# Substitutions in a nanobody against ribosomal protein L7Ae

The surface considered here lies on 50S ribosomal protein L7Ae and is largely helical, with adjoining loops. It mixes aliphatic side chains with threonines and charged residues, and the binder modelled against it is a nanobody.

Target sequence: MTDDSEKALELVEIARTTGKIRKGSNEVTKMLERGKAKLVVVASDASPPEIIMHLPVLAKEKNVPYVTVSSKEDLGAAAGLPVPTSAVAVVDEGDAKTLLKQLSTKGE

Starting nanobody: QLQLVESGGGLVQAGGSMRLSCAASGSVSKYYVGWHRQAPGKQRELVAAILRKLLTHDDSVKGRFTISRDNTKNTVYLQMNSLKVEDTAVYYCARLGDYGEPRRYWGQGTQVTVSS

A model of the two together, with the target as the first chain:
């Protein structure tokens, strides 16, 4: 069984090329506030953790799926960055429509 | 320069089966590789894709088409069963680029024609 963290990293990887992503807590916040975010992914090992603490509440407020991954290094790699990154917003899922649907479905 | 060559297409009767191959000049392991199709007058659409262990299939082909991969031959396959006339299209293989190269490499396509 593939967990949501692995799916989220793969979705980011697919979307960075076939769609559109934004990287960094400030950019993710902007995309949520502007209603452009379709998925938010954050790294639970963000340092300091204050840089991502507002994102789950904001994502819930905007009805945007929110997924945590364990490693900012892994998230950075998925986003195509040579450095760790704490947060990514998917603005256009590209080829990853099915993955996004799976991450948006809960409790079944 | 990654090159992708599709093969295995042709004419087949409805209800039949066909296997497409996508031979790559470089690795397909750890990369996102997909099969797309374009019917006359329609936009190219994703049919099935593989990334590491993750397989996805469009709802229109789910249960009938299966994507698979042979990493030792750098080849990705699309097994198509229970073919329908609406599956008629040019089928394209595509692989995403390496880290830092946000592009998609396309093959030239292989025609699949399903007759009633």
């Amino acid at each position: 069984m593939t967990d949501d963290s692995e799916k989220a990293l793969e979705l980011v990887e697919i979307a960075r090329t076939t769609g559109k992503i934004r990287k960094g807590s400030n950019e993710v916040t902007k995309m949520l506030e502007r209603g452009k975010a379709k998925l938010v992914v954050v790294a639970s090992d963000a340092s300091p953790p204050e840089i991502i603490m507002h994102l789950p509440v904001l994502a819930k407020e905007k009805n945007v799926p929110y997924v945590t991954v364990s490693s900012k290094e892994d998230l950075g790699a998925a986003a195509g960055l040579p450095v760790p990154t704490s947060a990514v917003a998917v603005v256009d899922e590209g080829d990853a429509k099915t993955l996004l649907k799976q991450l948006s479905t809960k409790g079944e | 320069q990654l090159q992708l060559v599709e093969s295995g297409g042709g004419l087949v009767q409805a209800g039949g089966s066909m296997r497409l191959s996508c031979a790559a000049s470089g690795s397909v392991s750890k990369y996102y590789v997909g099969w797309h199709r374009q019917a006359p007058g329609k936009q190219r659409e994703l049919v099935a894709a593989i990334l590491r262990k993750l397989l996805t299939h469009d709802d229109s082909v789910k249960g009938r088409f299966t994507i698979s991969r042979d990493n030792t031959k750098n080849t990705v396959y699309l097994q198509m069963n229970s073919l329908k006339v609406e599956d008629t299209a040019v089928y394209y293989c595509a692989r995403l680029g390496d880290y830092g190269e946000p592009r998609r490499y396309w093959g030239q396509g292989t025609q699949v024609t399903v007759s009633s």

Numbering is sequential along each chain and follows no antibody scheme. Every structure, gain, loss and neutral effect described here is a computational estimate, not a measurement. Each step modifies the current lead, initially the starting nanobody, which cannot be placed reliably on the target.

## Step 1: L51->H

In CDR2, L51->H is expected to hurt. An aliphatic side chain becomes a polar ring, but neither version has a dependable pose, so contacts cannot explain the loss. L51 stays.

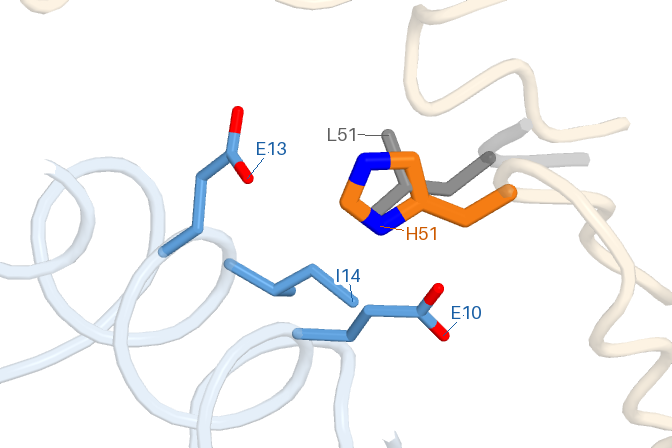
L51->H near target E10, E13 and I14, with the old side chain gray, the new one orange and target residues blue. Here and below, any dashes link polar atoms that lie close in one sampled model; the description keeps to bonds found in a majority of the models.

## Step 2: K30->R

The CDR1 substitution K30->R is also expected to hurt, although it preserves the positive charge. The binder's placement remains uncertain, leaving the cause unknown, and lysine is retained.

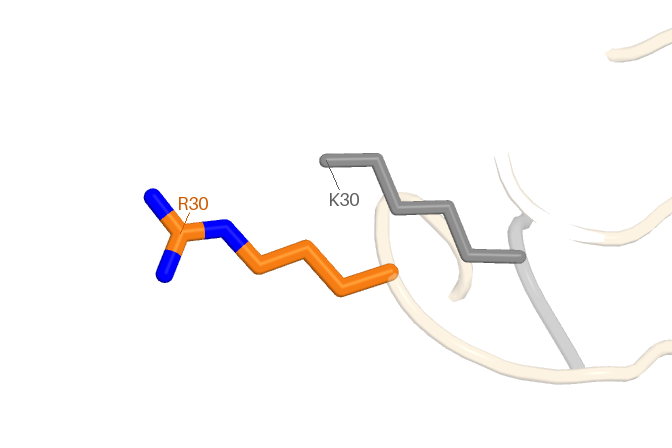
K30->R, with no target residue close enough to draw.

## Step 3: Y32->F/L96->F

Together, Y32->F/L96->F are expected to hurt and are dropped. CDR1 loses a hydroxyl while CDR3 gains a bulky ring. With both changed at once and no reliable pose, neither can be blamed individually.

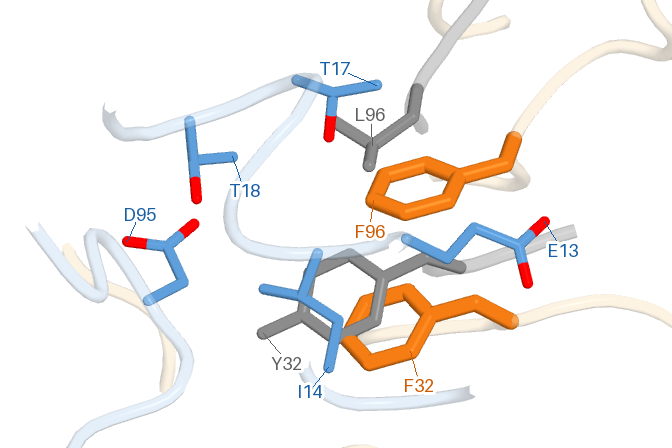
Y32->F/L96->F with target E13, I14, T17, T18 and D95.

## Step 4: L51->F

Back in CDR2, L51->F is expected to hurt, so leucine again stays. Both a polar and a nonpolar ring fare worse here, which may reflect a preference for leucine's shape, though no trustworthy pose supports that inference.

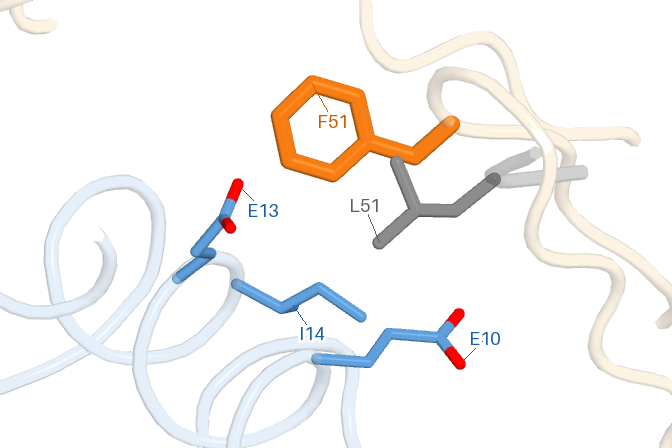
L51->F beside target E10, E13 and I14.

## Step 5: D98->T

Removing a CDR3 negative charge through D98->T is expected to hurt. The complex is still too uncertain to suggest why, and the starting nanobody remains the current lead.

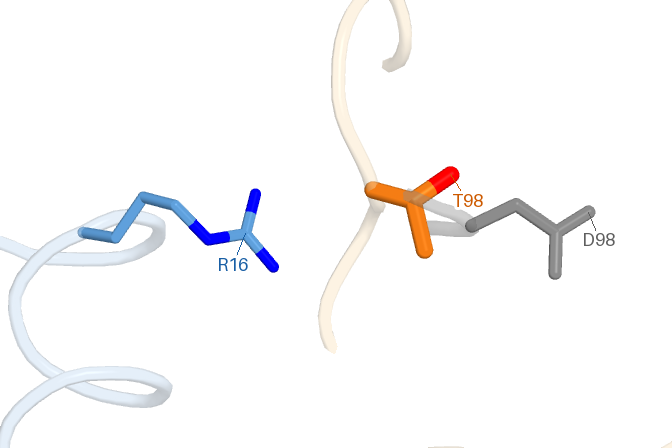
D98->T near target R16.

## Step 6: T56->L

In CDR2, T56->L is expected to help greatly, and this variant becomes the current lead. The binder now adopts a credible pose, with L56 lightly contacting target I14 and D95. A larger, nonpolar side chain may suit the neighbourhood of I14 better than threonine does, although such slight contact hardly explains the size of the gain.

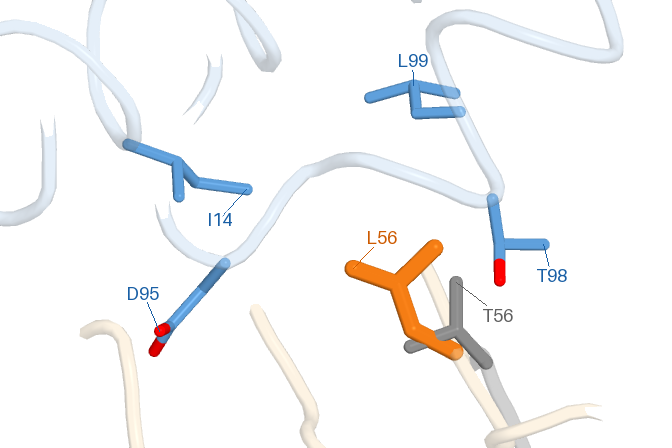
T56->L with target I14, D95, T98 and L99.

## Step 7: Y99->R

The CDR3 substitution Y99->R is expected to help and joins L56 in the current lead. Tyrosine lies against target loop residues G80, L81 and P82. Arginine instead rests on G80 and helical A77 and forms a hydrogen bond to the L81 backbone. Its flexible stem plausibly preserves packing while its guanidinium group supplies a donor suited to an exposed loop carbonyl.

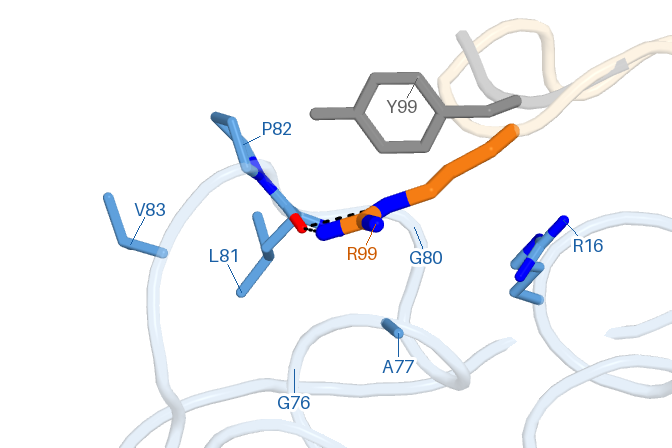
Y99->R among target residues including A77, G80, L81 and P82.

## Step 8: D98->G/P102->A

Combined in CDR3, D98->G/P102->A are expected to hurt severely, and neither is kept. Where D98 grazes target R16, G98 makes a backbone hydrogen bond to it, and A102 retains proline's light contact with target R16 and T17.

Elsewhere, binder H36 gains a hydrogen bond to target D95, binder R52 a salt bridge with target E10, and the binder's E101 backbone a hydrogen bond to R16. These gains do not explain the result. Adding glycine while removing proline may make the loop more costly to order.

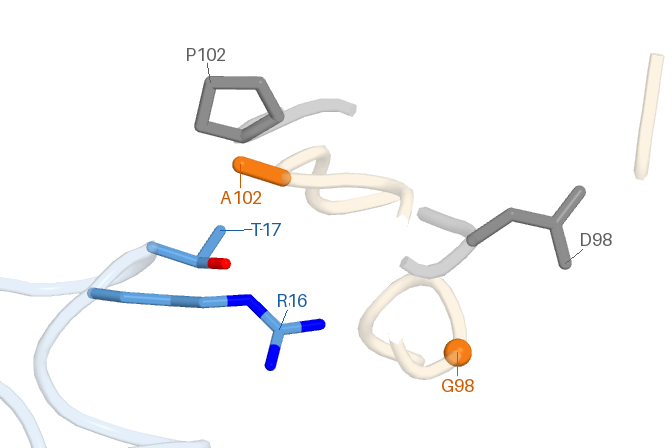
D98->G/P102->A beside target R16 and T17.

## Step 9: P102->T

On its own, P102->T is expected to hurt. Threonine keeps a marginal contact with target T17 but loses the one with R16. That loss, or the release of proline's backbone constraint, may be responsible. P102 is retained.

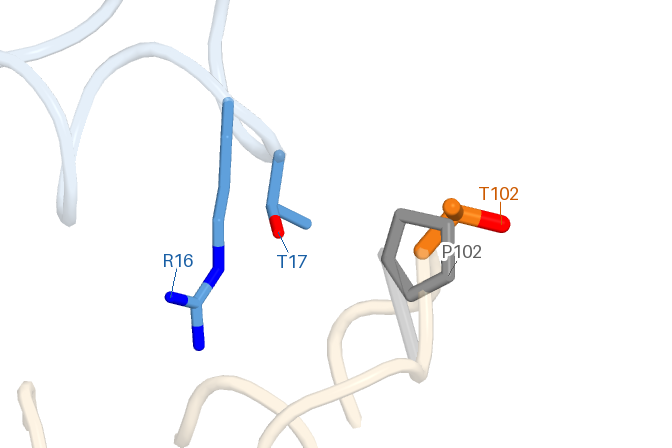
P102->T near target R16 and T17.

## Step 10: P102->E

At the same position, P102->E is expected to be roughly neutral, leaving the current lead unchanged. Glutamate trades the faint contacts with target R16 and T17 for a salt bridge with target K23. This charge pair may offset the cost of losing proline, a compensation unavailable to threonine.

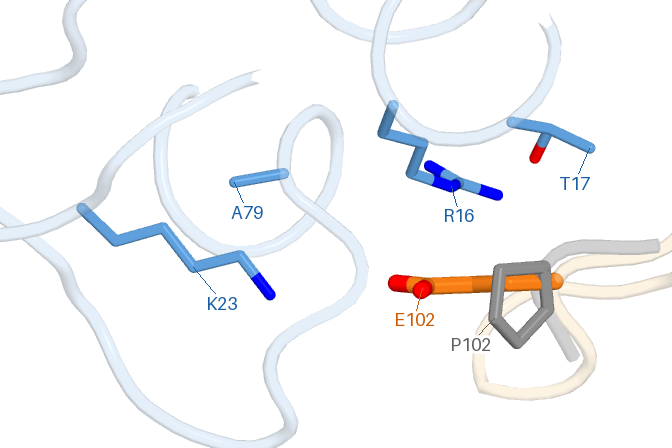
P102->E with target R16, T17, K23 and A79.

## Step 11: K30->R/G100->E

The pair K30->R/G100->E is expected to hurt markedly and is discarded. In CDR1, R30 brushes target M53, whereas lysine has no consistent partner. In CDR3, E100 loses glycine's slight contact with target G80 and finds no stable replacement. The binder shifts, and its R99 no longer rests against target A77. Since K30->R is also unfavourable alone in the starting nanobody, the damage cannot simply be assigned to glutamate.

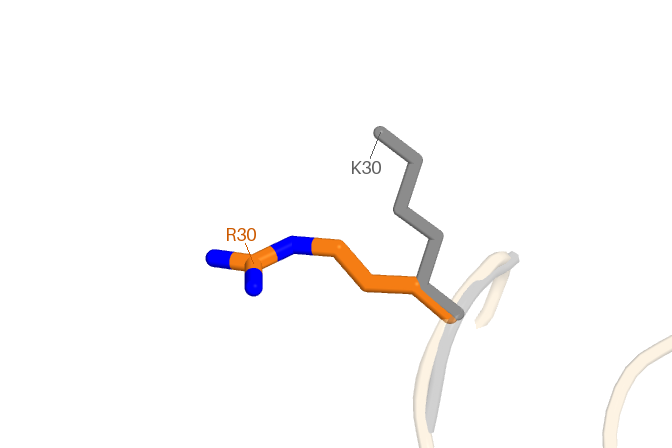
K30->R with the old binder laid onto the new pose and no target residue near enough to draw.

## Step 12: R103->N

In CDR3, R103->N is expected to hurt greatly. Both side chains only skim target T17, so direct contacts do not account for the difference. Arginine, which stays, may contribute through its charge or by supporting the loop's conformation.

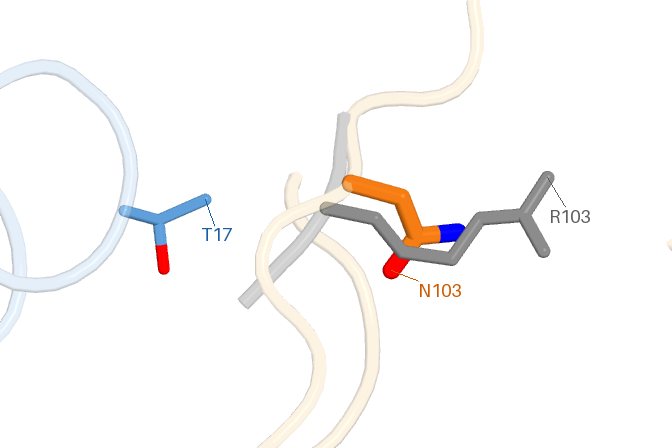
R103->N beside target T17.

## Step 13: L54->F/R103->Q

Made together, L54->F/R103->Q are expected to hurt badly and are not carried forward. In the current lead, CDR2 residue L54 sits against target E10 and L99, and binder R103 lightly meets target T17. The variant has no reliable placement. Phenylalanine may fit poorly in leucine's space, but the preceding step suggests that losing R103 could be costly in itself.

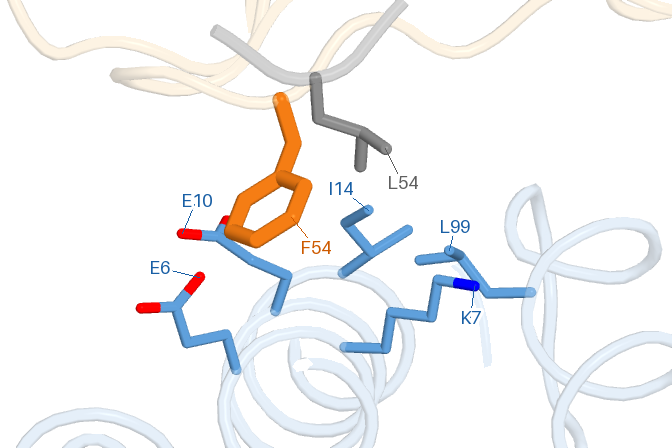
L54->F with target E6, K7, E10, I14 and L99.

## Step 14: G100->Q/R104->Y

The CDR3 pair G100->Q/R104->Y is likewise expected to hurt severely and is rejected. Beforehand, G100 grazes target G80, while R104 lies against target T18 and forms a salt bridge with D95. Afterwards, the pose is uncertain. Tyrosine cannot replace that charge pair, which offers a plausible cause, although glutamine's effect is not isolated.

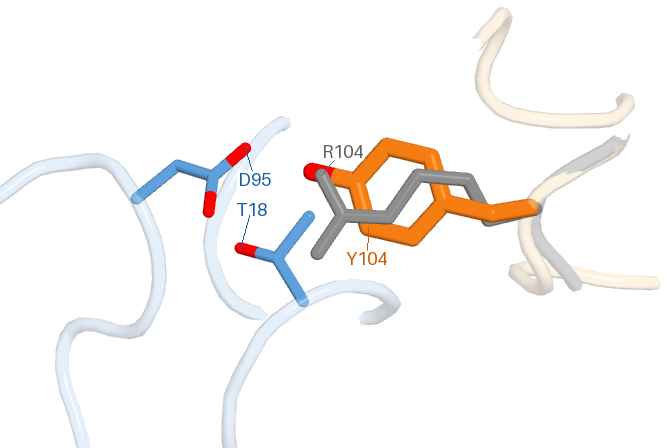
R104->Y near target T18 and D95, with the variant laid onto the earlier design's pose.

## Step 15: L96->G

Removing a CDR3 side chain with L96->G is expected to hurt, so leucine stays. L96 nestles against target T17 and T18, whereas glycine keeps only a glancing contact with T17.

The pose also moves. Binder Y32 now meets target T18, binder R99 meets target P82, and binder R103 forms a hydrogen bond to the backbone of target G19. Meanwhile, binder L54 and R99 lose their packing against target L99 and A77, respectively. Leucine's bulk therefore seems to seat the wider interface.

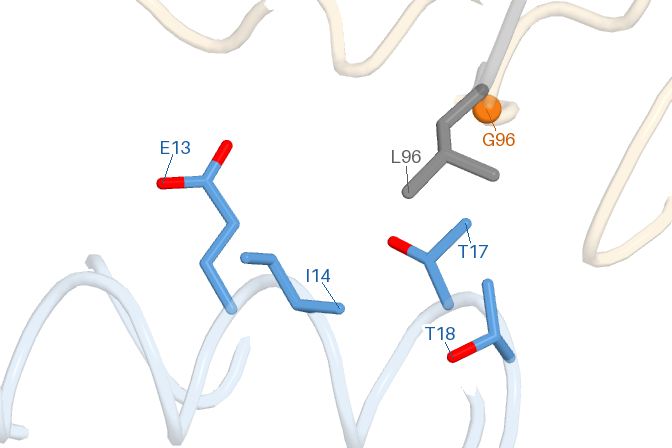
L96->G with target E13, I14, T17 and T18.

## Step 16: H57->Y/G100->Y

Jointly, H57->Y/G100->Y are expected to help, and both enter the current lead. In CDR2, Y57 makes only slight contact with target T98, as histidine does. In CDR3, Y100 exchanges glycine's faint contact with target G80 for packing against P82. Aromatic rings often pair well with proline, making Y100 a plausible contributor, but no variant separates the two substitutions.

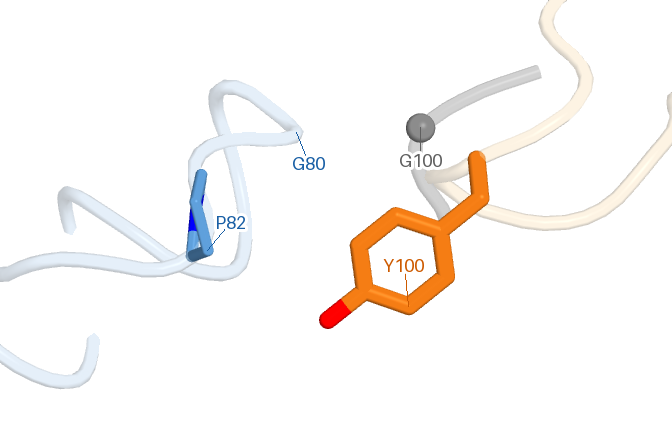
G100->Y beside target G80 and P82.

## The combined design: T56->L/H57->Y/Y99->R/G100->Y

The best design overall is the variant from step 16. Its substitutions together are expected to help greatly relative to the start, and its interface is predicted with moderate confidence.

Final nanobody: QLQLVESGGGLVQAGGSMRLSCAASGSVSKYYVGWHRQAPGKQRELVAAILRKLLLYDDSVKGRFTISRDNTKNTVYLQMNSLKVEDTAVYYCARLGDRYEPRRYWGQGTQVTVSS

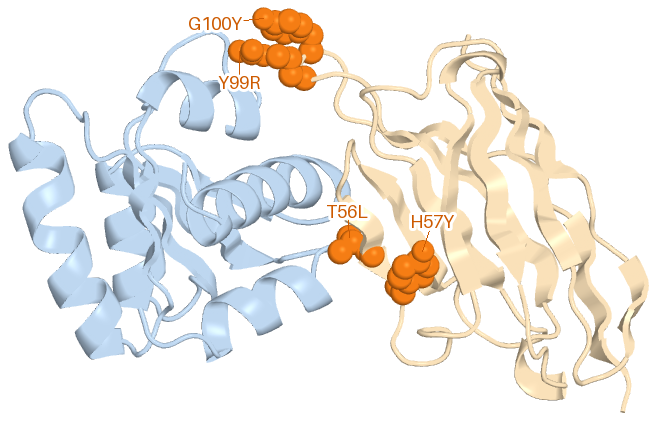
The whole final complex, with the target pale blue, the binder pale orange and side chains that differ from the start as orange spheres.

## What the predictions favor

Against the target helices, the predictions favor aliphatic side chains. Binder L51 covers target E13 and I14, L54 meets E10 and L99, and L96 rests on T17 and T18. Leucine at binder position 56 brings a large predicted gain despite little direct contact.

Polar partners complement this packing. Binder R52 forms a salt bridge with target E13, and binder R104 forms one with D95 while lying against T18. Binder Y32 contacts target I14 and D95, donating a hydrogen bond to the latter, which the nanobody's framework L46 also covers. At the target loop, the models favor binder R99, reaching A77 and the L81 backbone, and Y100 against P82, the latter tested only alongside Y57.

The predictions argue against histidine or phenylalanine at binder position 51, arginine at 30, glycine at 96, threonine at 98 or 102, and asparagine at 103, while glutamate is tolerated at 102. Replacing binder Y32, L54 or R104 also appears risky, although that evidence comes only from paired substitutions.